The target is a PRD domain-containing protein from the Bacillus cereus group.

Target sequence: MIQEKLVVLRDSNTIDESVYGYAQATISLLKNNNIIKEDDEADGFITHLAMATERQRKGEAVDPMDSLVAEQIELDPNAKQAKQQWAEIAELSPISFHENELNFLYLHIITLLSNR

Starting nanobody, numbered sequentially rather than by an antibody scheme: EVQLVESGGGLVEAGGSLRLSCVASGLTSPSDVRAWFRQVPGQEREFVSHIIWRVGITYYADSVKGRFTISRDNAKNAMYLQMNELKPDDTAVYYCAAARDIAYSLRSEEEYDFWGQGTQVTVSS

In silico complex, binder last:
Amino acid sequence: MIQEKLVVLRDSNTIDESVYGYAQATISLLKNNNIIKEDDEADGFITHLAMATERQRKGEAVDPMDSLVAEQIELDPNAKQAKQQWAEIAELSPISFHENELNFLYLHIITLLSNR
Amino acid sequence: EVQLVESGGGLVEAGGSLRLSCVASGLTSPSDVRAWFRQVPGQEREFVSHIIWRVGITYYADSVKGRFTISRDNAKNAMYLQMNELKPDDTAVYYCAAARDIAYSLRSEEEYDFWGQGTQVTVSS
Repeated sequence: MIQEKLVVLRDSNTIDESVYGYAQATISLLKNNNIIKEDDEADGFITHLAMATERQRKGEAVDPMDSLVAEQIELDPNAKQAKQQWAEIAELSPISFHENELNFLYLHIITLLSNR
Repeated sequence: EVQLVESGGGLVEAGGSLRLSCVASGLTSPSDVRAWFRQVPGQEREFVSHIIWRVGITYYADSVKGRFTISRDNAKNAMYLQMNELKPDDTAVYYCAAARDIAYSLRSEEEYDFWGQGTQVTVSS
């Protein structure tokens, strides 16, 4: 699923080789941190991350998350851990992320942490 | 294949309450989002509420906030909409919808891949 999807995205030039490599490194990081056991558990997050990274390279912006949803993210019991995990993932990135992406990335990571 | 089946619609007097149910099958994504939309004949579908299934994070349209509550029963794979303080303006066909993944604009019907058949809610004055 995710591995086949990443190959298709790269081969179609939807993402480039550096974004592909970042996605793969992120999968490995999540496994090493025991956030996931199998690659496909992170299918939604990794797909989102790859597309978000490509948006930054293209200078494309997204609208900010609705403030009421963002408030619930801040109050989620996994919010602190998700931000800590994001800090590690962001260190691997070839590019910086626009602030409007962050709550969506946190939400995806919170979803992964809730499955543990 | 993914199926969504709504129930619980009916006729109720203004100020009354109804509880809608939506039972899902075949939806296996850990990032799935489920939602209620409603439609008055001759109008576009209107977003009512969504829930991010695994984590229980919810959002409501302004028109229903404080009166409607979306909830889940994970064991039954069922989503609910508790509708209190119903008004004649709440009269519509209510639809259950689902998306496989979290998207940027979950208030837009275009982001939802799967839809139920609809259940009629009629609020009499």

All structures and outcomes here are computed predictions, and none has been tested experimentally.

## Round 1: R54N/V55I

The double mutation R54N/V55I in CDR2 is expected to reduce affinity. In the starting design, R54 lies against target T111 and N115 and hydrogen-bonds to the latter, while V55 rests on target I110 and T111. The variant cannot be placed reliably on the target, and neither mutation can be singled out as the cause. Both are dropped.

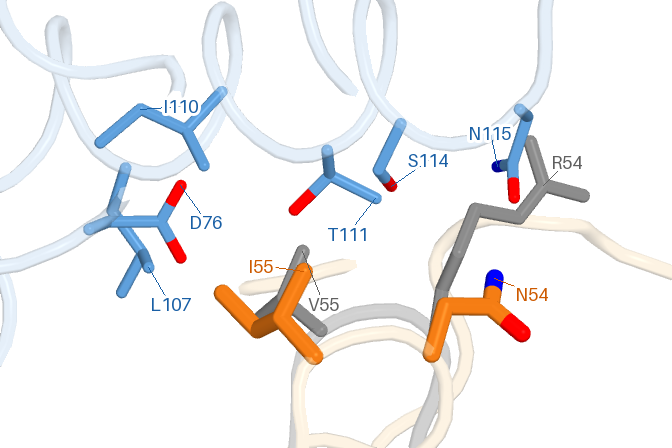
R54N/V55I near target I110, T111 and N115, with old side chains in gray, new ones in orange and target residues in blue. Only one of the repeated predictions is pictured each time, with dashes for its possible hydrogen bonds; only those that persist from model to model count as bonds in the text.

## Round 2: Y104L

For Y104L in CDR3, the predicted effect is negative. The binder's tyrosine sits among target H48, R55, V62, E101 and F104, forming hydrogen bonds with H48, R55 and E101. Leucine has neither the flat ring nor the hydroxyl, which may explain why no dependable pose emerges. Y104 stays.

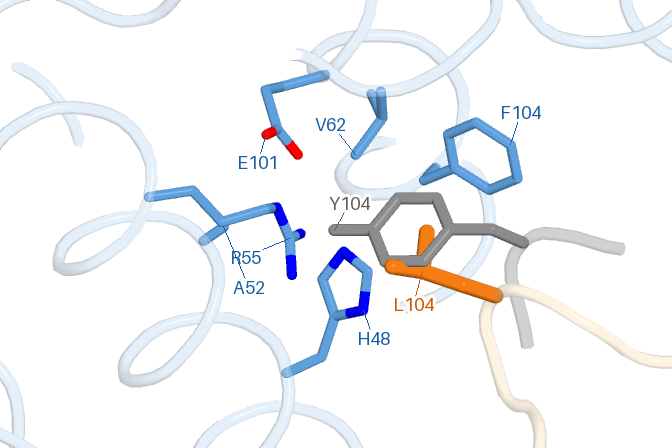
Y104L with target H48, R55, V62, E101 and F104.

## Round 3: A103S

A103S, also in CDR3, is expected to enhance affinity. Alanine only grazes target F104, and serine does the same, so the contacts do not explain the gain. The variant becomes the best design so far.

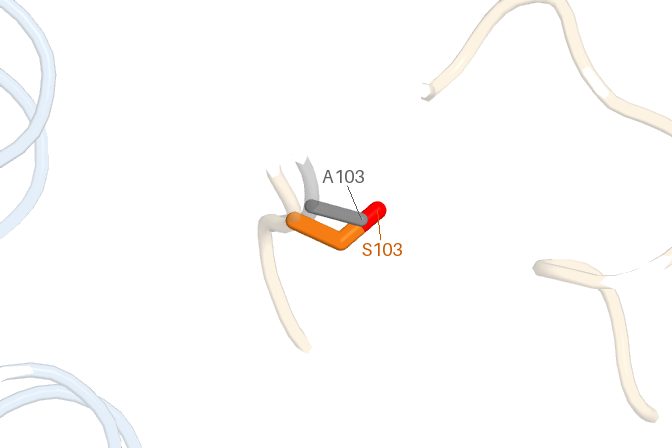
A103S, with no target residue near enough to be drawn.

## Round 4: S31D

Adding S31D in CDR1 has a negative predicted effect. Serine brushes target T111, while aspartate also skims G44 and F45 without making a firm contact. Binder R54 picks up packing against T111, but the design still falls behind, perhaps because the new charge has no partner. The mutation is set aside.

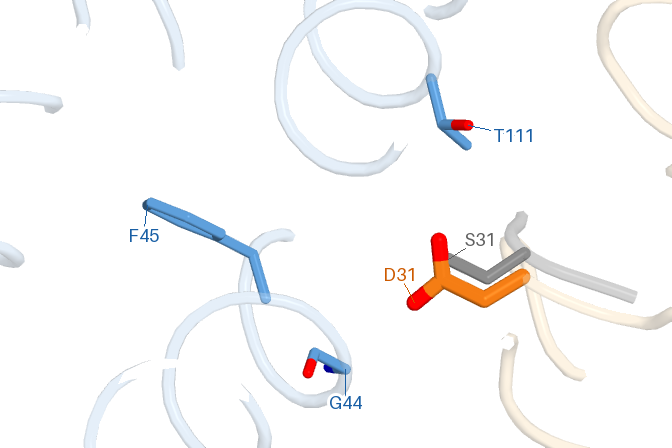
S31D beside target G44, F45 and T111.

## Round 5: R100K/D101H

Together, R100K/D101H in CDR3 are expected to enhance affinity. Binder position 100 has no lasting target contact with either side chain. At 101, aspartate hardly reaches target G44, whereas histidine settles against both D43 and G44. Replacing a negative charge near D43 with a ring that can lie along the helix plausibly helps, although the two mutations are not separated here. Both are carried forward.

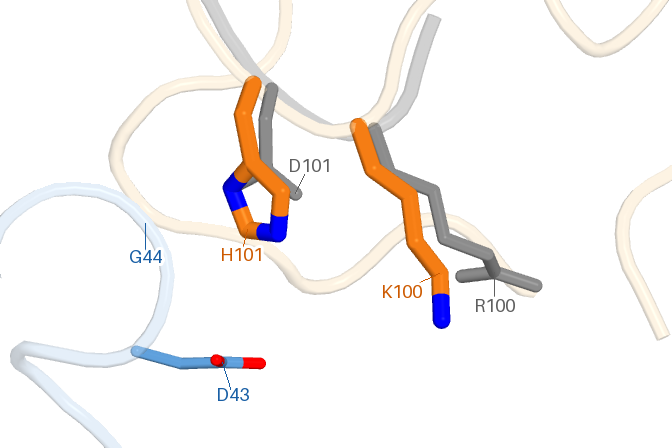
R100K/D101H with target D43 and G44.

## Round 6: I57L/Y104Q

The predicted effect of I57L/Y104Q is strongly negative. The pair changes CDR2's I57, which nestles against target Q72 and I73, and replaces the binder's Y104 ring with a flexible amide. No reliable pose is found, and either change could be responsible. Neither is kept.

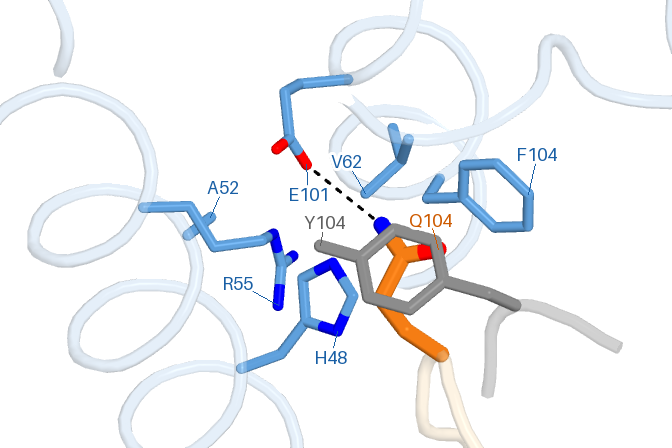
Y104Q among target H48, R55, V62, E101 and F104.

## Round 7: S31D

S31D, now made on the design carrying R100K/D101H, is expected to enhance affinity. Where serine only skims target G44, H108 and T111, aspartate hydrogen-bonds to H108 and presses against T111.

Since round 4, the binder has changed only at positions 100 and 101. Positions 31 and 101 both approach target G44, so removing the binder's D101 may have made another negative charge easier to accommodate nearby. A mutation can be worth retrying once its surroundings change. D31 joins the best design so far.

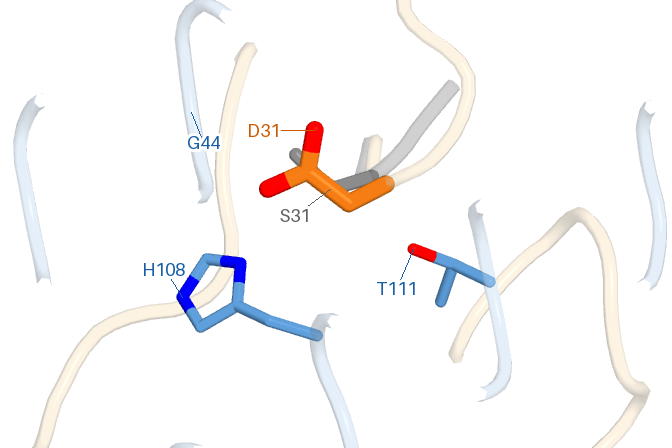
S31D beside target G44, H108 and T111.

## Round 8: S103N/R107Y

With S103N/R107Y in CDR3, the predicted effect is negative. Asparagine grazes target F104 just as serine does, and binder position 107 makes no consistent target contact before or after. The contacts offer no explanation, and both mutations are discarded.

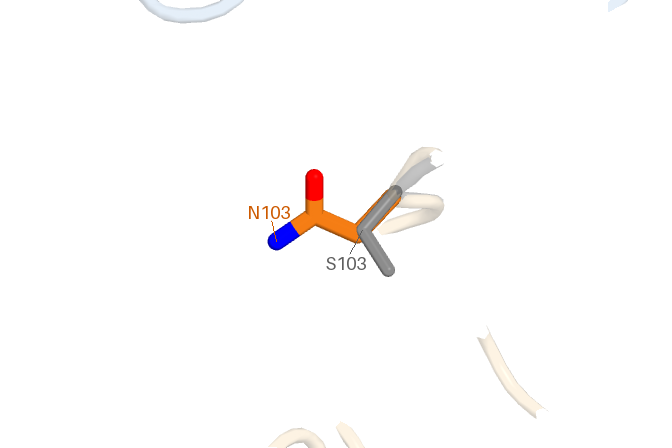
S103N, with no target residue within drawing range.

## Round 9: R54N/S105N

R54N/S105N has a positive predicted effect. Binder position 54 gives up arginine's packing and hydrogen bond with target N115 for a backbone hydrogen bond with S114. Position 105, in CDR3, remains without a stable target contact, while P30 in CDR1 gains packing against target L112.

The shorter side chain at 54 may let the loops settle differently, but the gain belongs to the pair. It also shows that N54 can be tolerated, casting some suspicion on V55I in round 1, though the background has since changed. Both mutations are kept.

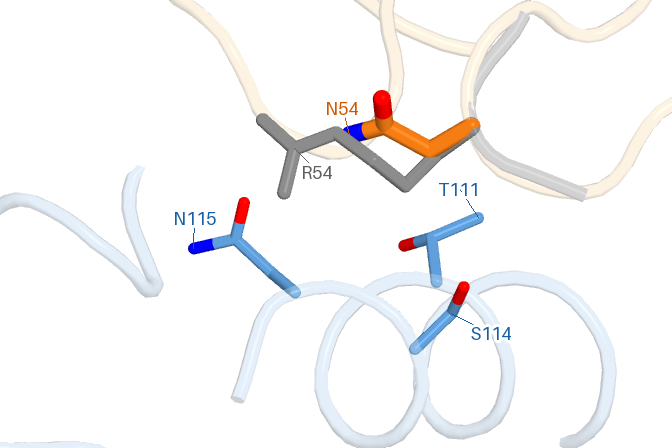
R54N near target T111, S114 and N115.

## Round 10: I52R

I52R in CDR2 is expected to reduce affinity sharply. Isoleucine makes a hydrophobic contact with target L107, and with arginine the model finds no convincing binding mode. A long, charged side chain probably fits poorly against this nonpolar patch. I52 is retained.

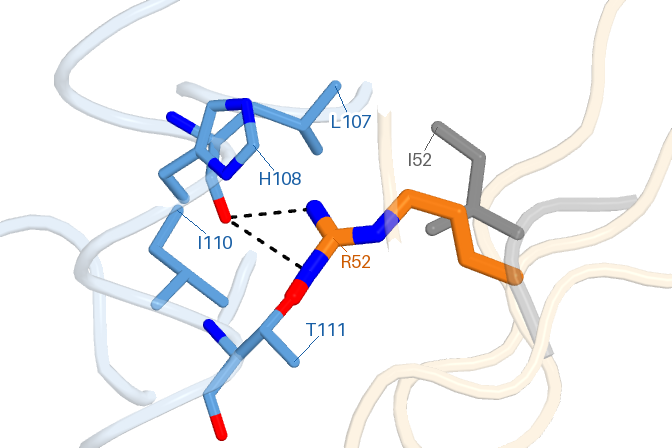
I52R facing target L107, H108, I110 and T111.

## Round 11: Y59I

The predicted effect of Y59I in CDR2 is negative. Tyrosine lies across target D66, L68 and V69 and hydrogen-bonds to D66. Isoleucine preserves the hydrophobic contacts with L68 and V69 but loses D66. Binder R107 forms a salt bridge with that aspartate instead, which apparently does not compensate. Y59 stays.

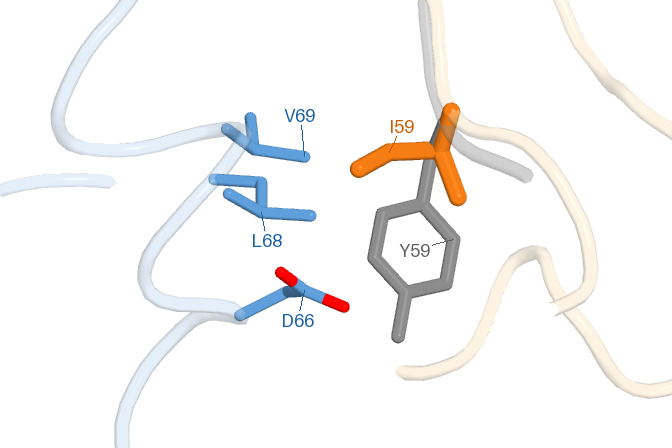
Y59I with target D66, L68 and V69.

## Round 12: T58D

T58D in CDR2 is expected to leave affinity essentially unchanged. Both residues hydrogen-bond to target Q72 through the backbone, which probably makes the side chain less important here. The best design so far keeps T58.

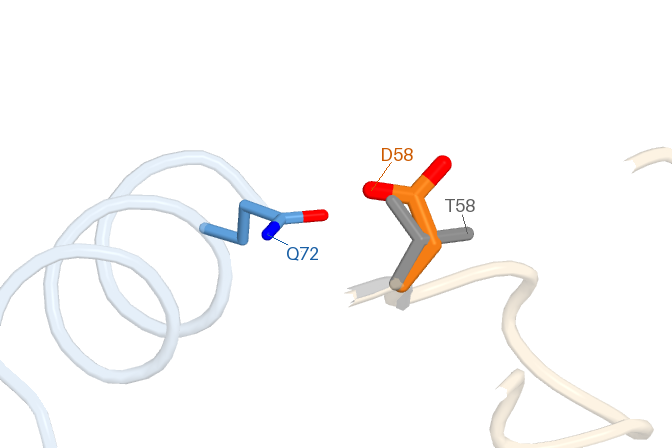
T58D next to target Q72.

## Round 13: Y104R

Y104R is expected to reduce affinity greatly. Arginine still contacts target H48, V62 and F104, makes a salt bridge with E101 and hydrogen-bonds to the backbone of D63 and N100. However, it loses tyrosine's hydrogen bonds to H48 and R55 and places a positive charge beside target R55.

Elsewhere, binder I102 gains contact with target T111, but P30 loses its packing on L112 and N115, and D31 its packing on T111. Repulsion and a loosened CDR1 may together outweigh the attractive new salt bridge. The mutation is rejected.

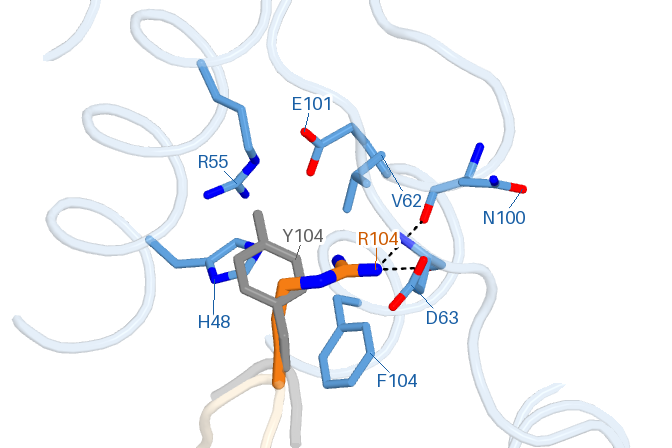
Y104R among target H48, R55, V62, D63, N100, E101 and F104.

## Round 14: Y104F

For Y104F, which removes only the hydroxyl, the predicted effect is negative. The ring still sits against target H48, R55, V62 and F104, but the hydrogen bonds to H48, R55 and E101 disappear. This suggests that aromatic packing alone is not enough at this partly polar site. The binder keeps Y104.

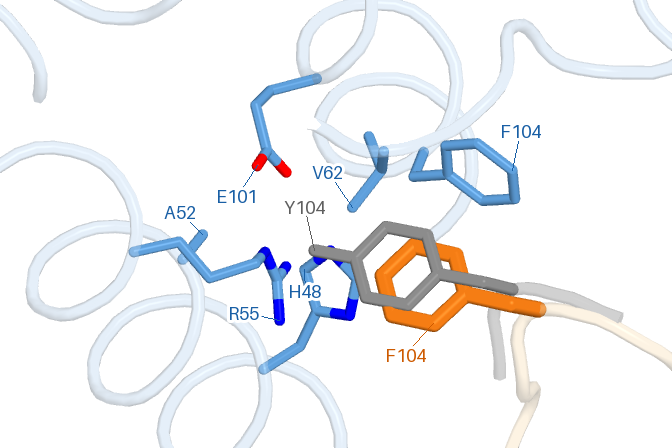
Y104F with target H48, R55, V62, E101 and F104.

## Round 15: H101N

H101N has a large negative predicted effect. Histidine rests against target D43 and G44, while the smaller asparagine only brushes G44. Binder N54 gains a hydrogen bond to target N115, but P30 and D31 lose their packing on T111, L112 and N115. Since asparagine is uncharged, histidine's value seems to go beyond removing the original aspartate: its ring may also help seat CDR1. H101 remains.

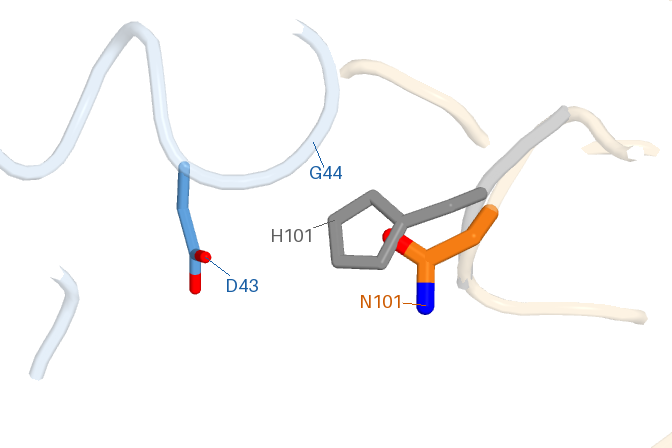
H101N beside target D43 and G44.

## Round 16: P30G/V55A

P30G/V55A is expected to reduce affinity substantially. Proline's packing against target L112 and N115 gives way to glancing contacts with T111 and N115. Alanine likewise only skims I110, T111 and nearby residues, where valine fits closely against the first two. Binder N54 again finds a hydrogen bond to N115. Both mutations remove nonpolar bulk, and glycine may also make CDR1 more flexible, but their shares of the loss are unknown. Neither is adopted.

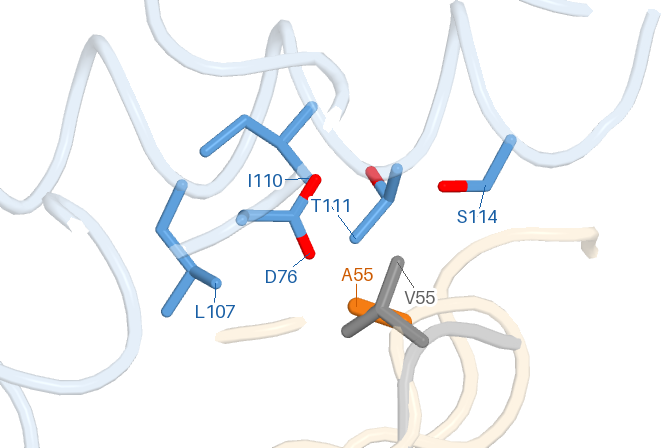
V55A near target L107, I110, T111 and S114.

## Round 17: I57T

The predicted effect of I57T is strongly negative. Threonine is branched like isoleucine but smaller and more polar, and the variant has no trustworthy pose. The contact with target Q72 and I73 seems to need isoleucine's hydrophobic bulk, and round 6 hints that its shape may matter too. I57 is retained.

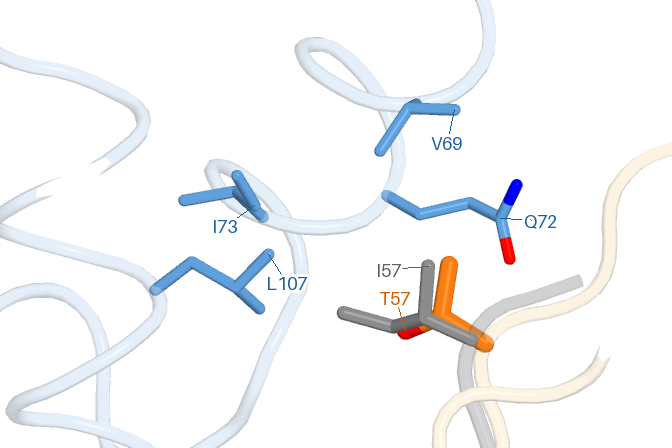
I57T, laid onto the earlier design's pose, with target V69, Q72, I73 and L107.

## Round 18: Y59F/Y104R

Y59F/Y104R is expected to reduce affinity by a wide margin. F59 still rests on target D66 and V69 but loses the hydrogen bond to D66 and the contact with L68. Binder R104 again pairs with target E101 while sitting close to the like-charged R55.

Binder P30 and N54 gain hydrogen bonds to target N115, and I102 gains packing on T111, but P30 slips off L112, and D31 and V55 off T111. Y104R is very damaging alone, so the cost of Y59F cannot be read from this pair. Both are dropped.

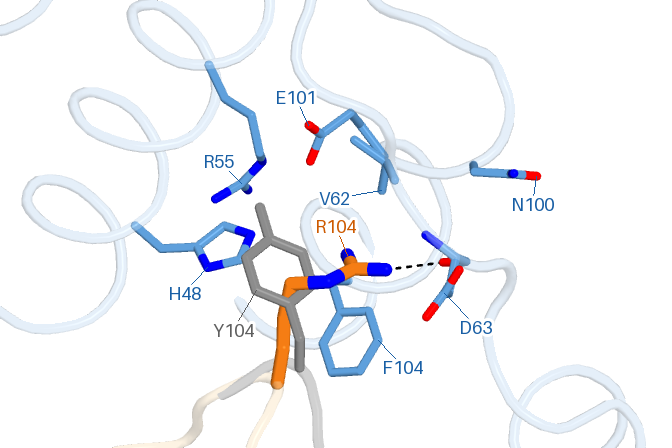
Y104R among target H48, R55, D63, E101 and F104.

## What this target wants

The best design overall comes from round 9 and carries S31D/R54N/R100K/D101H/A103S/S105N. It has a confidently modelled interface and is expected to bind much more strongly than the starting nanobody.

Final sequence: EVQLVESGGGLVEAGGSLRLSCVASGLTSPDDVRAWFRQVPGQEREFVSHIIWNVGITYYADSVKGRFTISRDNAKNAMYLQMNELKPDDTAVYYCAAAKHISYNLRSEEEYDFWGQGTQVTVSS

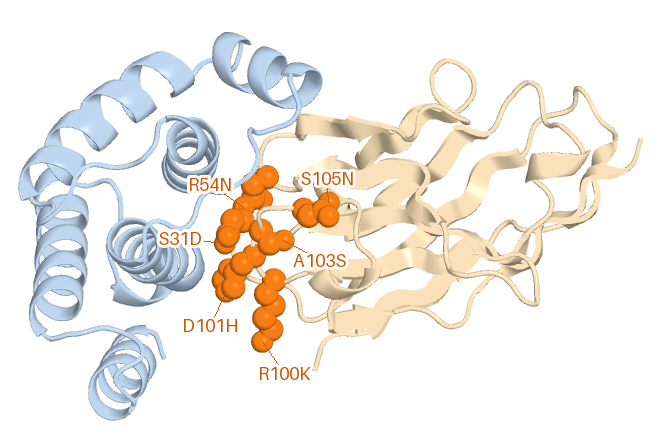
The final complex, with the target in pale blue, the binder in pale orange and side chains that differ from the start as orange spheres.

The predictions favor tyrosine at binder position 104, where it combines ring packing with hydrogen bonds to target H48, R55 and E101. They also favor tyrosine at 59, which spans the acidic D66 and the nonpolar L68 and V69. Hydrophobic binder residues carry much of the rest: I52 and I102 on target L107, V55 on I110 and T111, I57 on Q72 and I73, and P30 on L112 and N115.

Around these, the predictions prefer histidine at binder position 101, against target D43 and G44, and aspartate at 31, bonding to H108, though the latter helps only once R100K/D101H is present. Binder N54 and T58 make backbone hydrogen bonds, and 58 accepts aspartate equally well. The roles of binder K100, S103 and N105 remain unexplained by contacts.

The modelled results argue against placing a positive charge beside target R55, putting a bulky charged residue against L107, shrinking the binder's hydrophobic contact residues or H101, and giving up the hydrogen bonds of either interface tyrosine.